# Tuning an antibody Fv against ZYRO0C16302p

The target is ZYRO0C16302p from the yeast Zygosaccharomyces, possibly just one domain of it: MRYEWSLFELHRLIFLEERLTELKELLGSNLNLDKLAINEHTTRIDLLQEHDDSINRFTIFCNAEMRVPMVLCFAGEDQWIQLLCSWLKSQGVIVLPIELDSQAMLSVADEIIGLKSYDTKLIFDVTTTDRNLRKLELEVDKESFQRLTRELTSHTALQDIIVPYIYQRSGMIIEKLPLTMISFTGAASITHDKIVVSSWSNDTLKKLLEVVQ

The starting binder is an antibody Fv with a heavy and a light chain: VH: EVQLQESGPSLVKPSQTLSLTCSVTGDSLGGLEWSWIRKFPGNKLEYMGYIDWADSARYHPSLKSRISITRDTSKNQHYLQLSSVTTEDTATYYCANRLLRYWGEGTLVTVSA VL: DIVLTQSPATLSVTPGDSVSLSCRASQSVSNHLHWYQQKSHESPRLLIKYANQLKSGIPSRFSGSGSGTDFTLSINSVETEDFGMYFCQQSDSYPYTFGGGTKLEIK

Backbone model:
Amino acid sequence: MRYEWSLFELHRLIFLEERLTELKELLGSNLNLDKLAINEHTTRIDLLQEHDDSINRFTIFCNAEMRVPMVLCFAGEDQWIQLLCSWLKSQGVIVLPIELDSQAMLSVADEIIGLKSYDTKLIFDVTTTDRNLRKLELEVDKESFQRLTRELTSHTALQDIIVPYIYQRSGMIIEKLPLTMISFTGAASITHDKIVVSSWSNDTLKKLLEVVQ
Amino acid sequence: EVQLQESGPSLVKPSQTLSLTCSVTGDSLGGLEWSWIRKFPGNKLEYMGYIDWADSARYHPSLKSRISITRDTSKNQHYLQLSSVTTEDTATYYCANRLLRYWGEGTLVTVSA
Amino acid sequence: DIVLTQSPATLSVTPGDSVSLSCRASQSVSNHLHWYQQKSHESPRLLIKYANQLKSGIPSRFSGSGSGTDFTLSINSVETEDFGMYFCQQSDSYPYTFGGGTKLEIK
């Protein structure tokens, strides 16, 4: 089973629940569809495809009042998302892979970890006159993370904890460097185009849908 | 291999809340969607509800007012709470994944004064 | 709710016999009909998914057929370990429901 999630903006509403026969011809007959009302404005459609002993998951959040009216979250084997995306395009849907900027990555990461501490790794894309240096990897161990959060009286954004810590220990100013990955050992990893989590929470999903807009 | 194990009390009094825990072990836990099923005396099975990968739960309509399914992914556990039980809630309770490919061993819960 | 009606309720057979168990749905469930076996003091186990797809590790004497509303589980040459309860289950629409079961017993 896979925990790696890919995200897509879909522009144009489509009623997938009315197209299940077509979708079964495309994705195979082992396709389950559930529709859920999340709130007054947002619905969620789950497609679960059972192929051999694995499950591919397509979850679509639909809100016609938003700039991005549909957000597709996919976890599974790449061949199946490619088929669905091609079919959606053939139906006139604009399909755009979501790429999170550095701030969006940090915002989603902050919501995933909440008040917990982890061994943390950050990777930055650096620009230098030395063409052989393309990245900067920084690590904050769990104990150091715990100390930083214990001294605070209120929740502080992840960036506001880590940036001063790195400066204090190394003299490096990382605040404006392009973040390419943030990783929490045993919990999550986030890049521009992938989110790896063992589980989602409702609050994390709300944050994700917010930052996509 | 995924393994599921139910735990909790075997005897509950009428009007109390039945609380059960399912502990999941093995593999990556890629099946992030978990369900509860019960088997009544007389071999009738009921799909009680599930909690999905997005922490959203869906319940059998007849139970909606008194059932809660929650999870704690850090402990690899999910939970059933059934409030205001009666003797008609006496059953063997199973935890499983959403599509019922993996089942726990089951635990008999008797509701009796 | 989709009602699944299984027949017969009890089926008494001698090892070596071939049998068919019926499941009828109150409305179409497409191919979203699954078969489970439950032996005494055991949990249910999946035999057939999506009407006719045998689960890996299940003996080939088990087979499934049907679509829409009428489904059949067939056991070719029943063996002594096959006695127990058999349930059909639909996953086409929520709430997911089970049939009342067929007891396969030795006679």

Binder residues carry the prefix H: or L:, target residues carry none, and numbering runs sequentially along each chain. Every structure and binding outcome here is a computed estimate, not a measurement.

The site is mostly strands and loops. At one end, H:W53 lies against W5, T59, W200 and L205. The middle is charged: H:E33 pairs with R57, H:D52 with R44, H:R98 with D34 and D46, and H:R101 with E50. The light chain hydrogen-bonds to K24 and the stretch from S29 to D34. Each variant is made from the incumbent, the best design so far, and compared with it.

## 1. H:L99Q

The H:L99Q variant is predicted to bind worse than the starting design. In CDR-H3, leucine only grazes N32, E50 and I55, while glutamine rests against L48. The salt bridge from H:R98 to D46 disappears, as do hydrogen bonds from L:N31 to the S29 backbone and L:Y50 to N32. New light-chain contacts with D53 and N32 apparently do not compensate. A polar amide may be a poor neighbour for the hydrophobic L48.

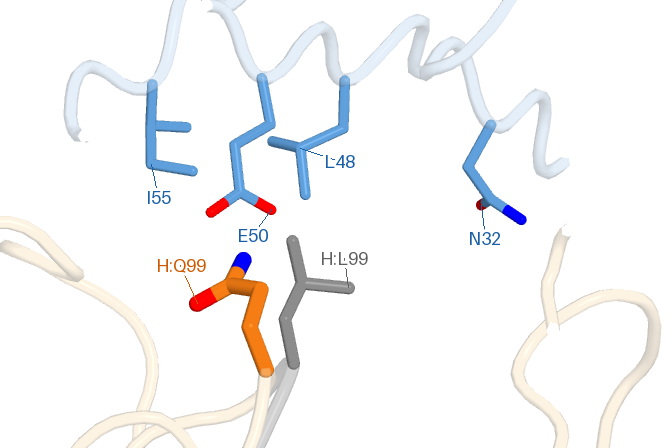
H:L99Q near N32, L48, E50 and I55, with the old side chain in gray, the new one in orange and target residues in blue. Only one of the repeated predictions is pictured each time, with dashes for its possible hydrogen bonds; a bond that most other predictions lack is treated as absent in the text.

## 2. H:L29P

The H:L29P variant is about equal to the incumbent in predicted binding. This CDR-H1 residue hydrogen-bonds to Y3 through its backbone, and proline keeps that bond, which suggests the leucine side chain contributes little. The starting design stays.

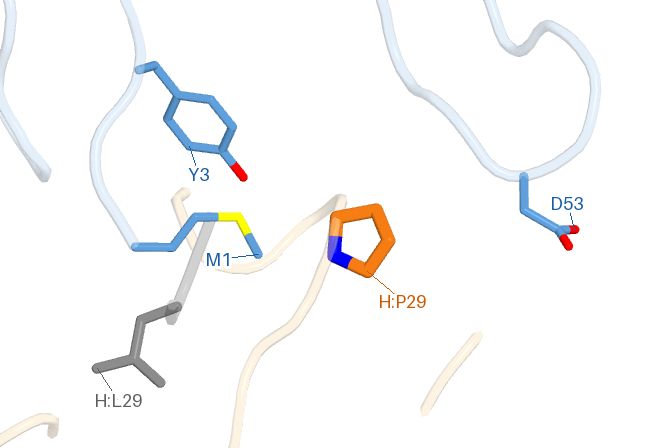
H:L29P near M1, Y3 and D53, with the old binder overlaid on the new pose.

## 3. H:S28T/H:L29P

The H:S28T/H:L29P variant should keep roughly the incumbent's affinity, according to the prediction. Serine brushes Y3, and threonine brushes both M1 and Y3. Proline now has only the same light contacts, without the backbone hydrogen bond, so that bond looks dispensable.

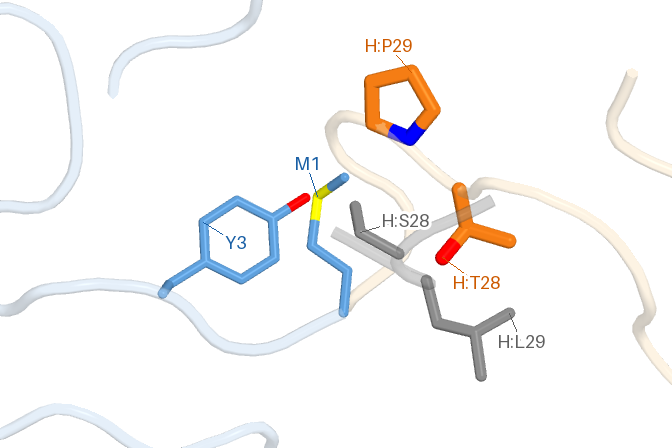
H:S28T/H:L29P beside M1 and Y3, with the old binder overlaid on the new pose.

## 4. H:G30S

Given H:G30S, the variant is expected to match the incumbent in binding. Glycine, also in CDR-H1, makes only glancing contact with Y3, whereas serine forms a backbone hydrogen bond to it. A bond at the rim may gain little over the bond to water it replaces.

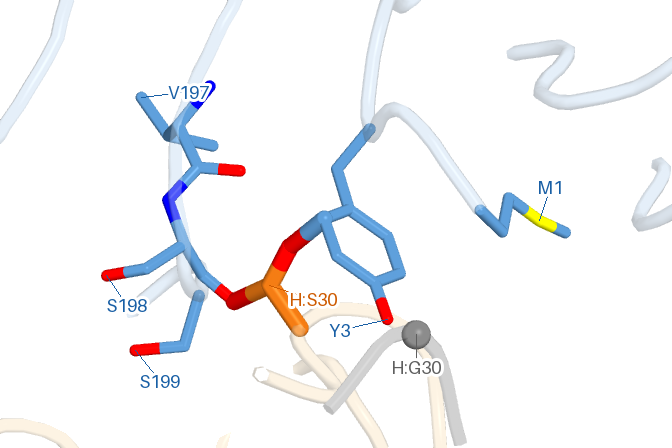
H:G30S with M1, Y3, V197, S198 and S199.

## 5. H:G30L/H:Y102W

For H:G30L/H:Y102W, the modelled interface binds about as well as before. Leucine trades glycine's slight touch on Y3 for a hydrophobic contact with I55. Position H:102 in CDR-H3 has no lasting contact with the target as tyrosine or tryptophan. The pair brings no net benefit and is dropped.

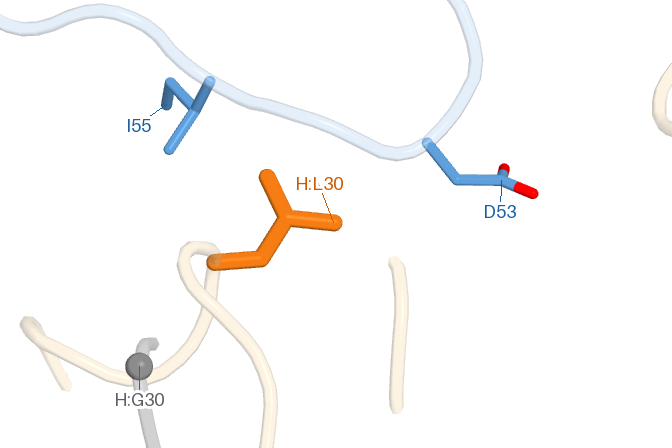
H:G30L near D53 and I55, with the old binder overlaid on the new pose.

## 6. H:E33L/L:Y50N

The H:E33L/L:Y50N variant is predicted to be a far weaker binder than the incumbent. It cannot be placed reliably on the target, so only the old contacts offer clues. H:E33 sits near the like-charged D46 but forms a salt bridge with R57, which leucine cannot do. In CDR-L2, L:Y50 lies against N30 and E50 and hydrogen-bonds to N32 and E50, and asparagine is probably too short to do the same. Either loss, or both, could be responsible.

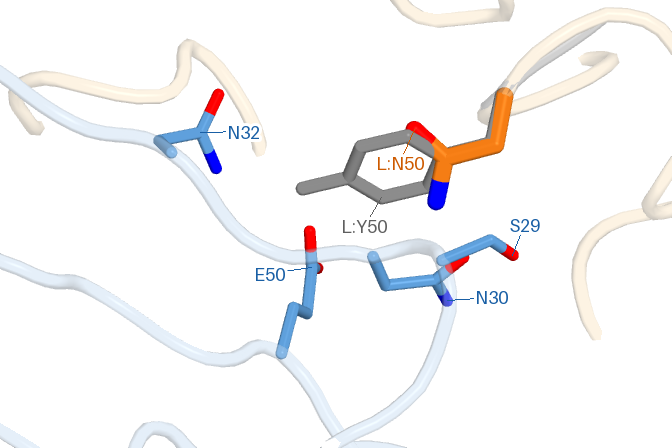
L:Y50N with S29, N30, N32 and E50, the variant overlaid on the earlier design's pose.

## 7. H:G30I

The H:G30I variant is expected to leave affinity essentially unchanged. Like glycine, isoleucine only skims Y3, so the added hydrophobic bulk seems to find nothing to fill.

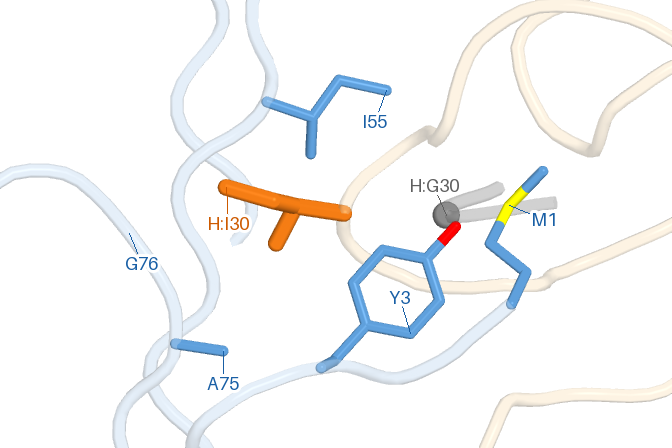
H:G30I among M1, Y3, I55, A75 and G76.

## 8. H:S28V/H:G31K

With H:S28V/H:G31K, predicted binding is level with the incumbent's. The faint CDR-H1 contacts of serine with Y3 and glycine with R57 vanish, and neither new residue engages the target steadily. Lysine may simply point away from the positive R57. Elsewhere, H:W53 comes to rest against R57, without a net gain.

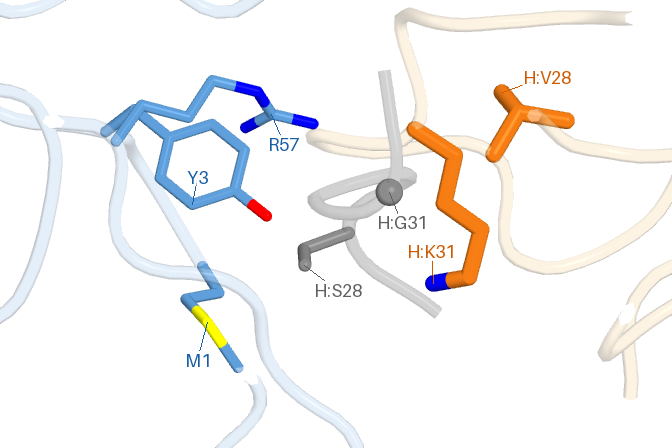
H:S28V/H:G31K near M1, Y3 and R57.

## 9. H:Y102F

For H:Y102F, the interface is computed to bind much as it did. Neither ring holds a contact with the target, so removing the hydroxyl has no obvious interaction to disturb.

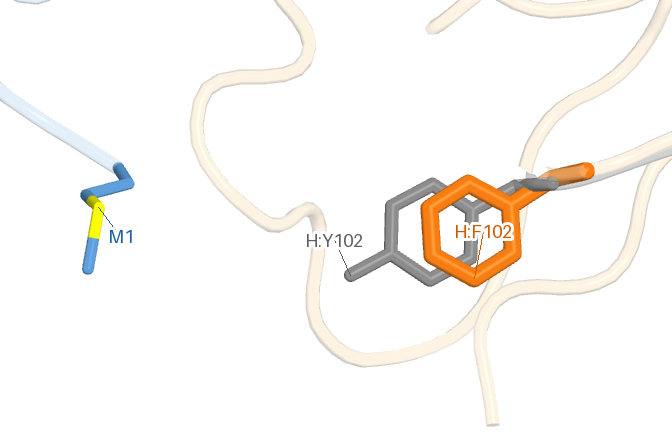
H:Y102F with the target's M1.

## 10. L:N31R

The L:N31R variant is no different from the incumbent in predicted binding. In CDR-L1, asparagine hydrogen-bonds to the backbone of S29, and arginine also bonds to S29. One donor seems to stand in for another, and the new charge forms no salt bridge.

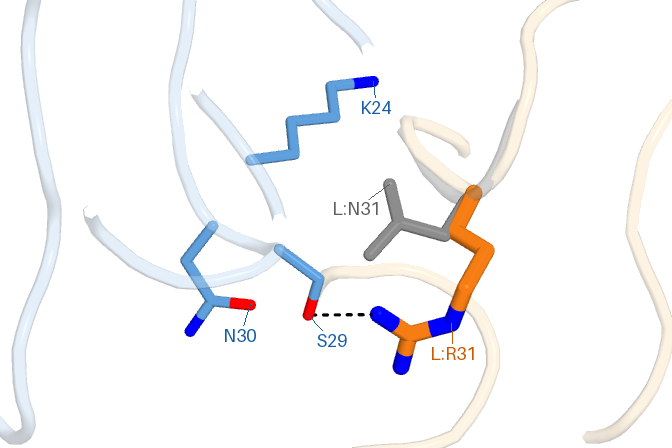
L:N31R beside K24, S29 and N30.

## 11. H:G30V/H:S56E

The H:G30V/H:S56E variant is predicted to retain about the same affinity. Valine grazes Y3, as glycine does. In CDR-H2, serine lightly touches R44, and glutamate lightly touches R44 and N202. Although the charges are complementary, no salt bridge with R44 forms. The starting design remains the incumbent.

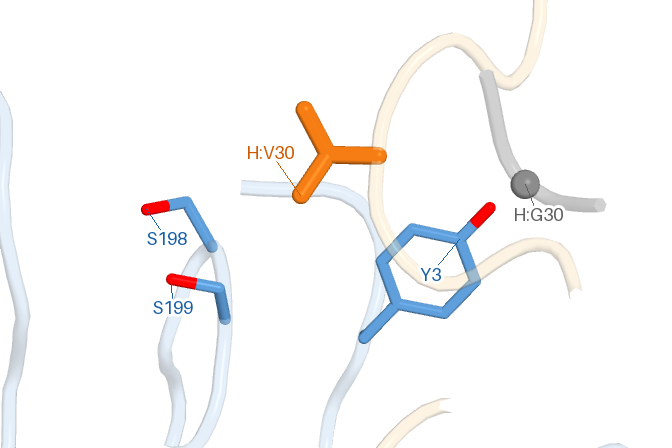
H:G30V near Y3, S198 and S199, with the old binder overlaid on the new pose.

## 12. H:S28Y/L:N31L

Given H:S28Y/L:N31L, the variant is expected to fall far short of the incumbent. No trustworthy binding arrangement emerges. Leucine's side chain cannot supply the hydrogen bond to S29 that asparagine and arginine make. Tyrosine is also much bulkier than the serine that brushes Y3, or the threonine and valine tolerated there. The two possible causes cannot be separated.

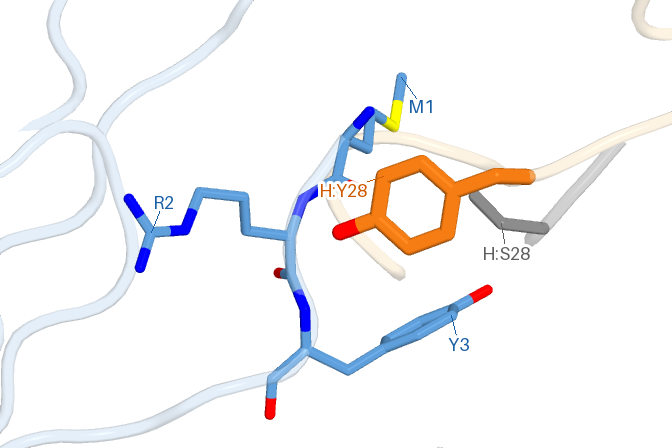
H:S28Y near M1, R2 and Y3, the variant overlaid on the earlier design's pose.

## 13. H:W53Y/H:L99F

For H:W53Y/H:L99F, the interface is predicted to bind better. In CDR-H2, tyrosine keeps tryptophan's contacts with W5, T59 and W200, including a hydrogen bond to T59. It gives up L205 and the backbone bond to W200, but gains contact with R44 and a hydrogen bond to D46. At H:99, phenylalanine settles against N32 and L48, where leucine makes only loose contacts nearby.

H:R58 loses contact with L36, and H:R98 loses L48 and its salt bridge to D46. The new residues may be taking over from H:R98, with a hydroxyl at D46 and a nonpolar ring at L48, though neither can be credited alone. Both are carried forward in the new incumbent.

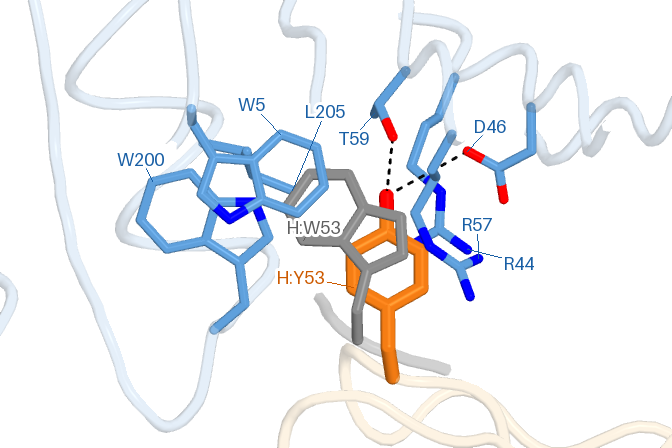
H:W53Y among W5, R44, D46, R57, T59, W200 and L205.

## 14. H:S28E/H:F99Y

The H:S28E/H:F99Y variant is a far weaker predicted binder than the new incumbent. Its position on the target is too uncertain to read contacts from. Tyrosine adds a hydroxyl to the ring that lies against N32 and L48, and burying that group could be costly. Glutamate puts a charge where serine just reaches M1. Either could be at fault, and both are discarded.

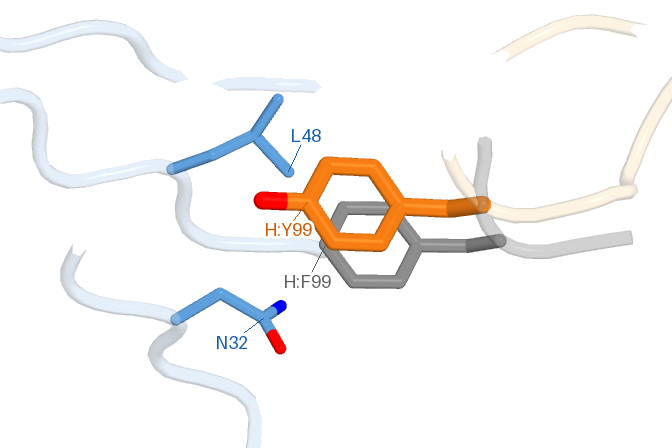
H:F99Y beside N32 and L48.

## 15. H:L29I/L:Y94H

The H:L29I/L:Y94H variant is predicted to gain affinity. By now H:29 has no persistent target contact, as leucine or isoleucine. In CDR-L3, tyrosine also has none, but histidine hydrogen-bonds to D34, a natural acceptor for an imidazole NH.

Elsewhere, H:F99 adds contact with I55, H:R58 bonds to the K35 backbone, and L:K49 switches its salt bridge from E50 to D52. The histidine offers the more direct explanation, but an indirect effect of isoleucine cannot be excluded. This variant becomes the incumbent, with both substitutions kept.

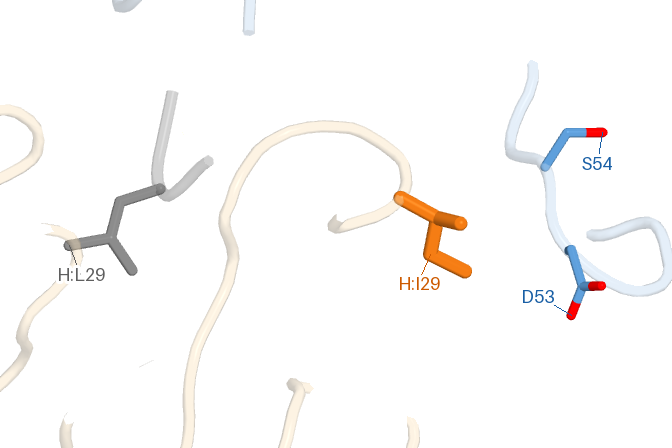
H:L29I near D53 and S54, with the old binder overlaid on the new pose.

## 16. H:A54H

Given H:A54H, the variant is expected to surpass the incumbent in binding. Alanine in CDR-H2 sits against W200 and S201. Histidine reaches R44, T59, W200 and L205, and hydrogen-bonds to T59 and the W200 backbone. Its neighbour H:Y53 gives up hydrogen bonds to D46 and T59, instead meeting Y3 and bonding to W5 and the V197 backbone.

A ring that can both pack and hydrogen-bond seems well suited to this mixed patch, and the two residues together cover more of it. The substitution is kept.

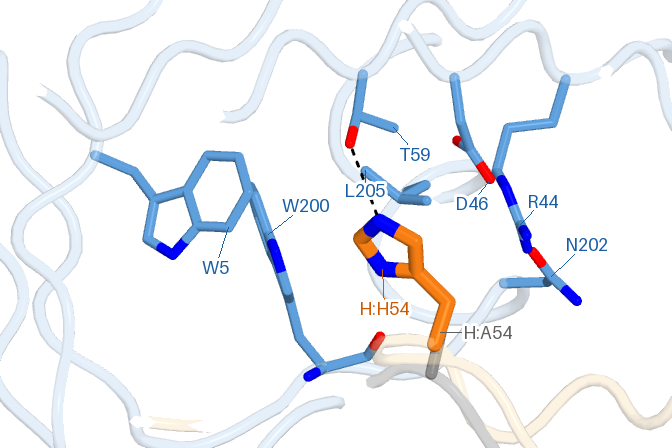
H:A54H among W5, R44, D46, T59, W200, N202 and L205.

## The resulting design

The best design overall carries H:L29I/H:W53Y/H:A54H/H:L99F/L:Y94H. Its modelled interface is confident, and it is predicted to bind far better than the starting Fv.

Its sequence is: VH: EVQLQESGPSLVKPSQTLSLTCSVTGDSIGGLEWSWIRKFPGNKLEYMGYIDYHDSARYHPSLKSRISITRDTSKNQHYLQLSSVTTEDTATYYCANRFLRYWGEGTLVTVSA VL: DIVLTQSPATLSVTPGDSVSLSCRASQSVSNHLHWYQQKSHESPRLLIKYANQLKSGIPSRFSGSGSGTDFTLSINSVETEDFGMYFCQQSDSHPYTFGGGTKLEIK

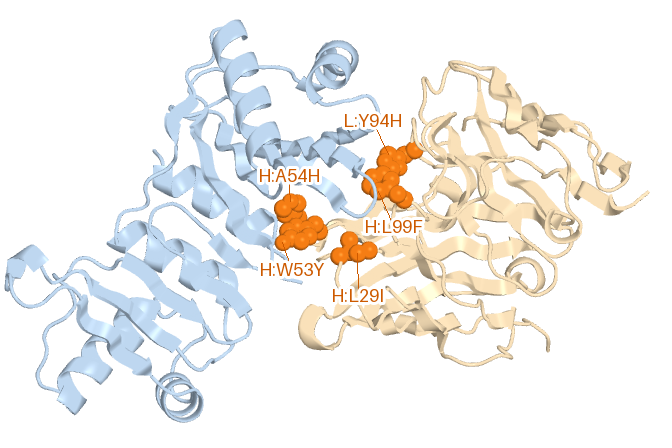
The whole final complex, with the target in pale blue, the binder in pale orange and side chains that differ from the start as orange spheres.

## What this target wants

The predictions favor rings that can also hydrogen-bond in CDR-H2: tyrosine at H:53 against Y3, W5 and the loop around W200, and histidine at H:54 against R44, T59, W200 and L205. They also favor nonpolar phenylalanine at H:99 against N32, L48 and I55, and a histidine donor at L:94 for D34. Of these, only H:A54H is tested alone.

Around them, the model retains complementary charges: H:E33 with R57, H:D52 with R44, H:R98 with D34 and H:R101 with E50. The light chain supplies polar and aromatic partners, with L:S30, L:N31 and L:H32 at K24, and L:Y50 spanning N30, N32 and E50. By contrast, the substitutions tried at H:30 and H:102 bring no predicted gain.

The predictions argue against glutamine at H:99. They also suggest caution with tyrosine there, with large or charged residues at H:28, and with removing the side-chain interactions of H:E33, L:N31 or L:Y50, although each of those warnings rests on a double substitution.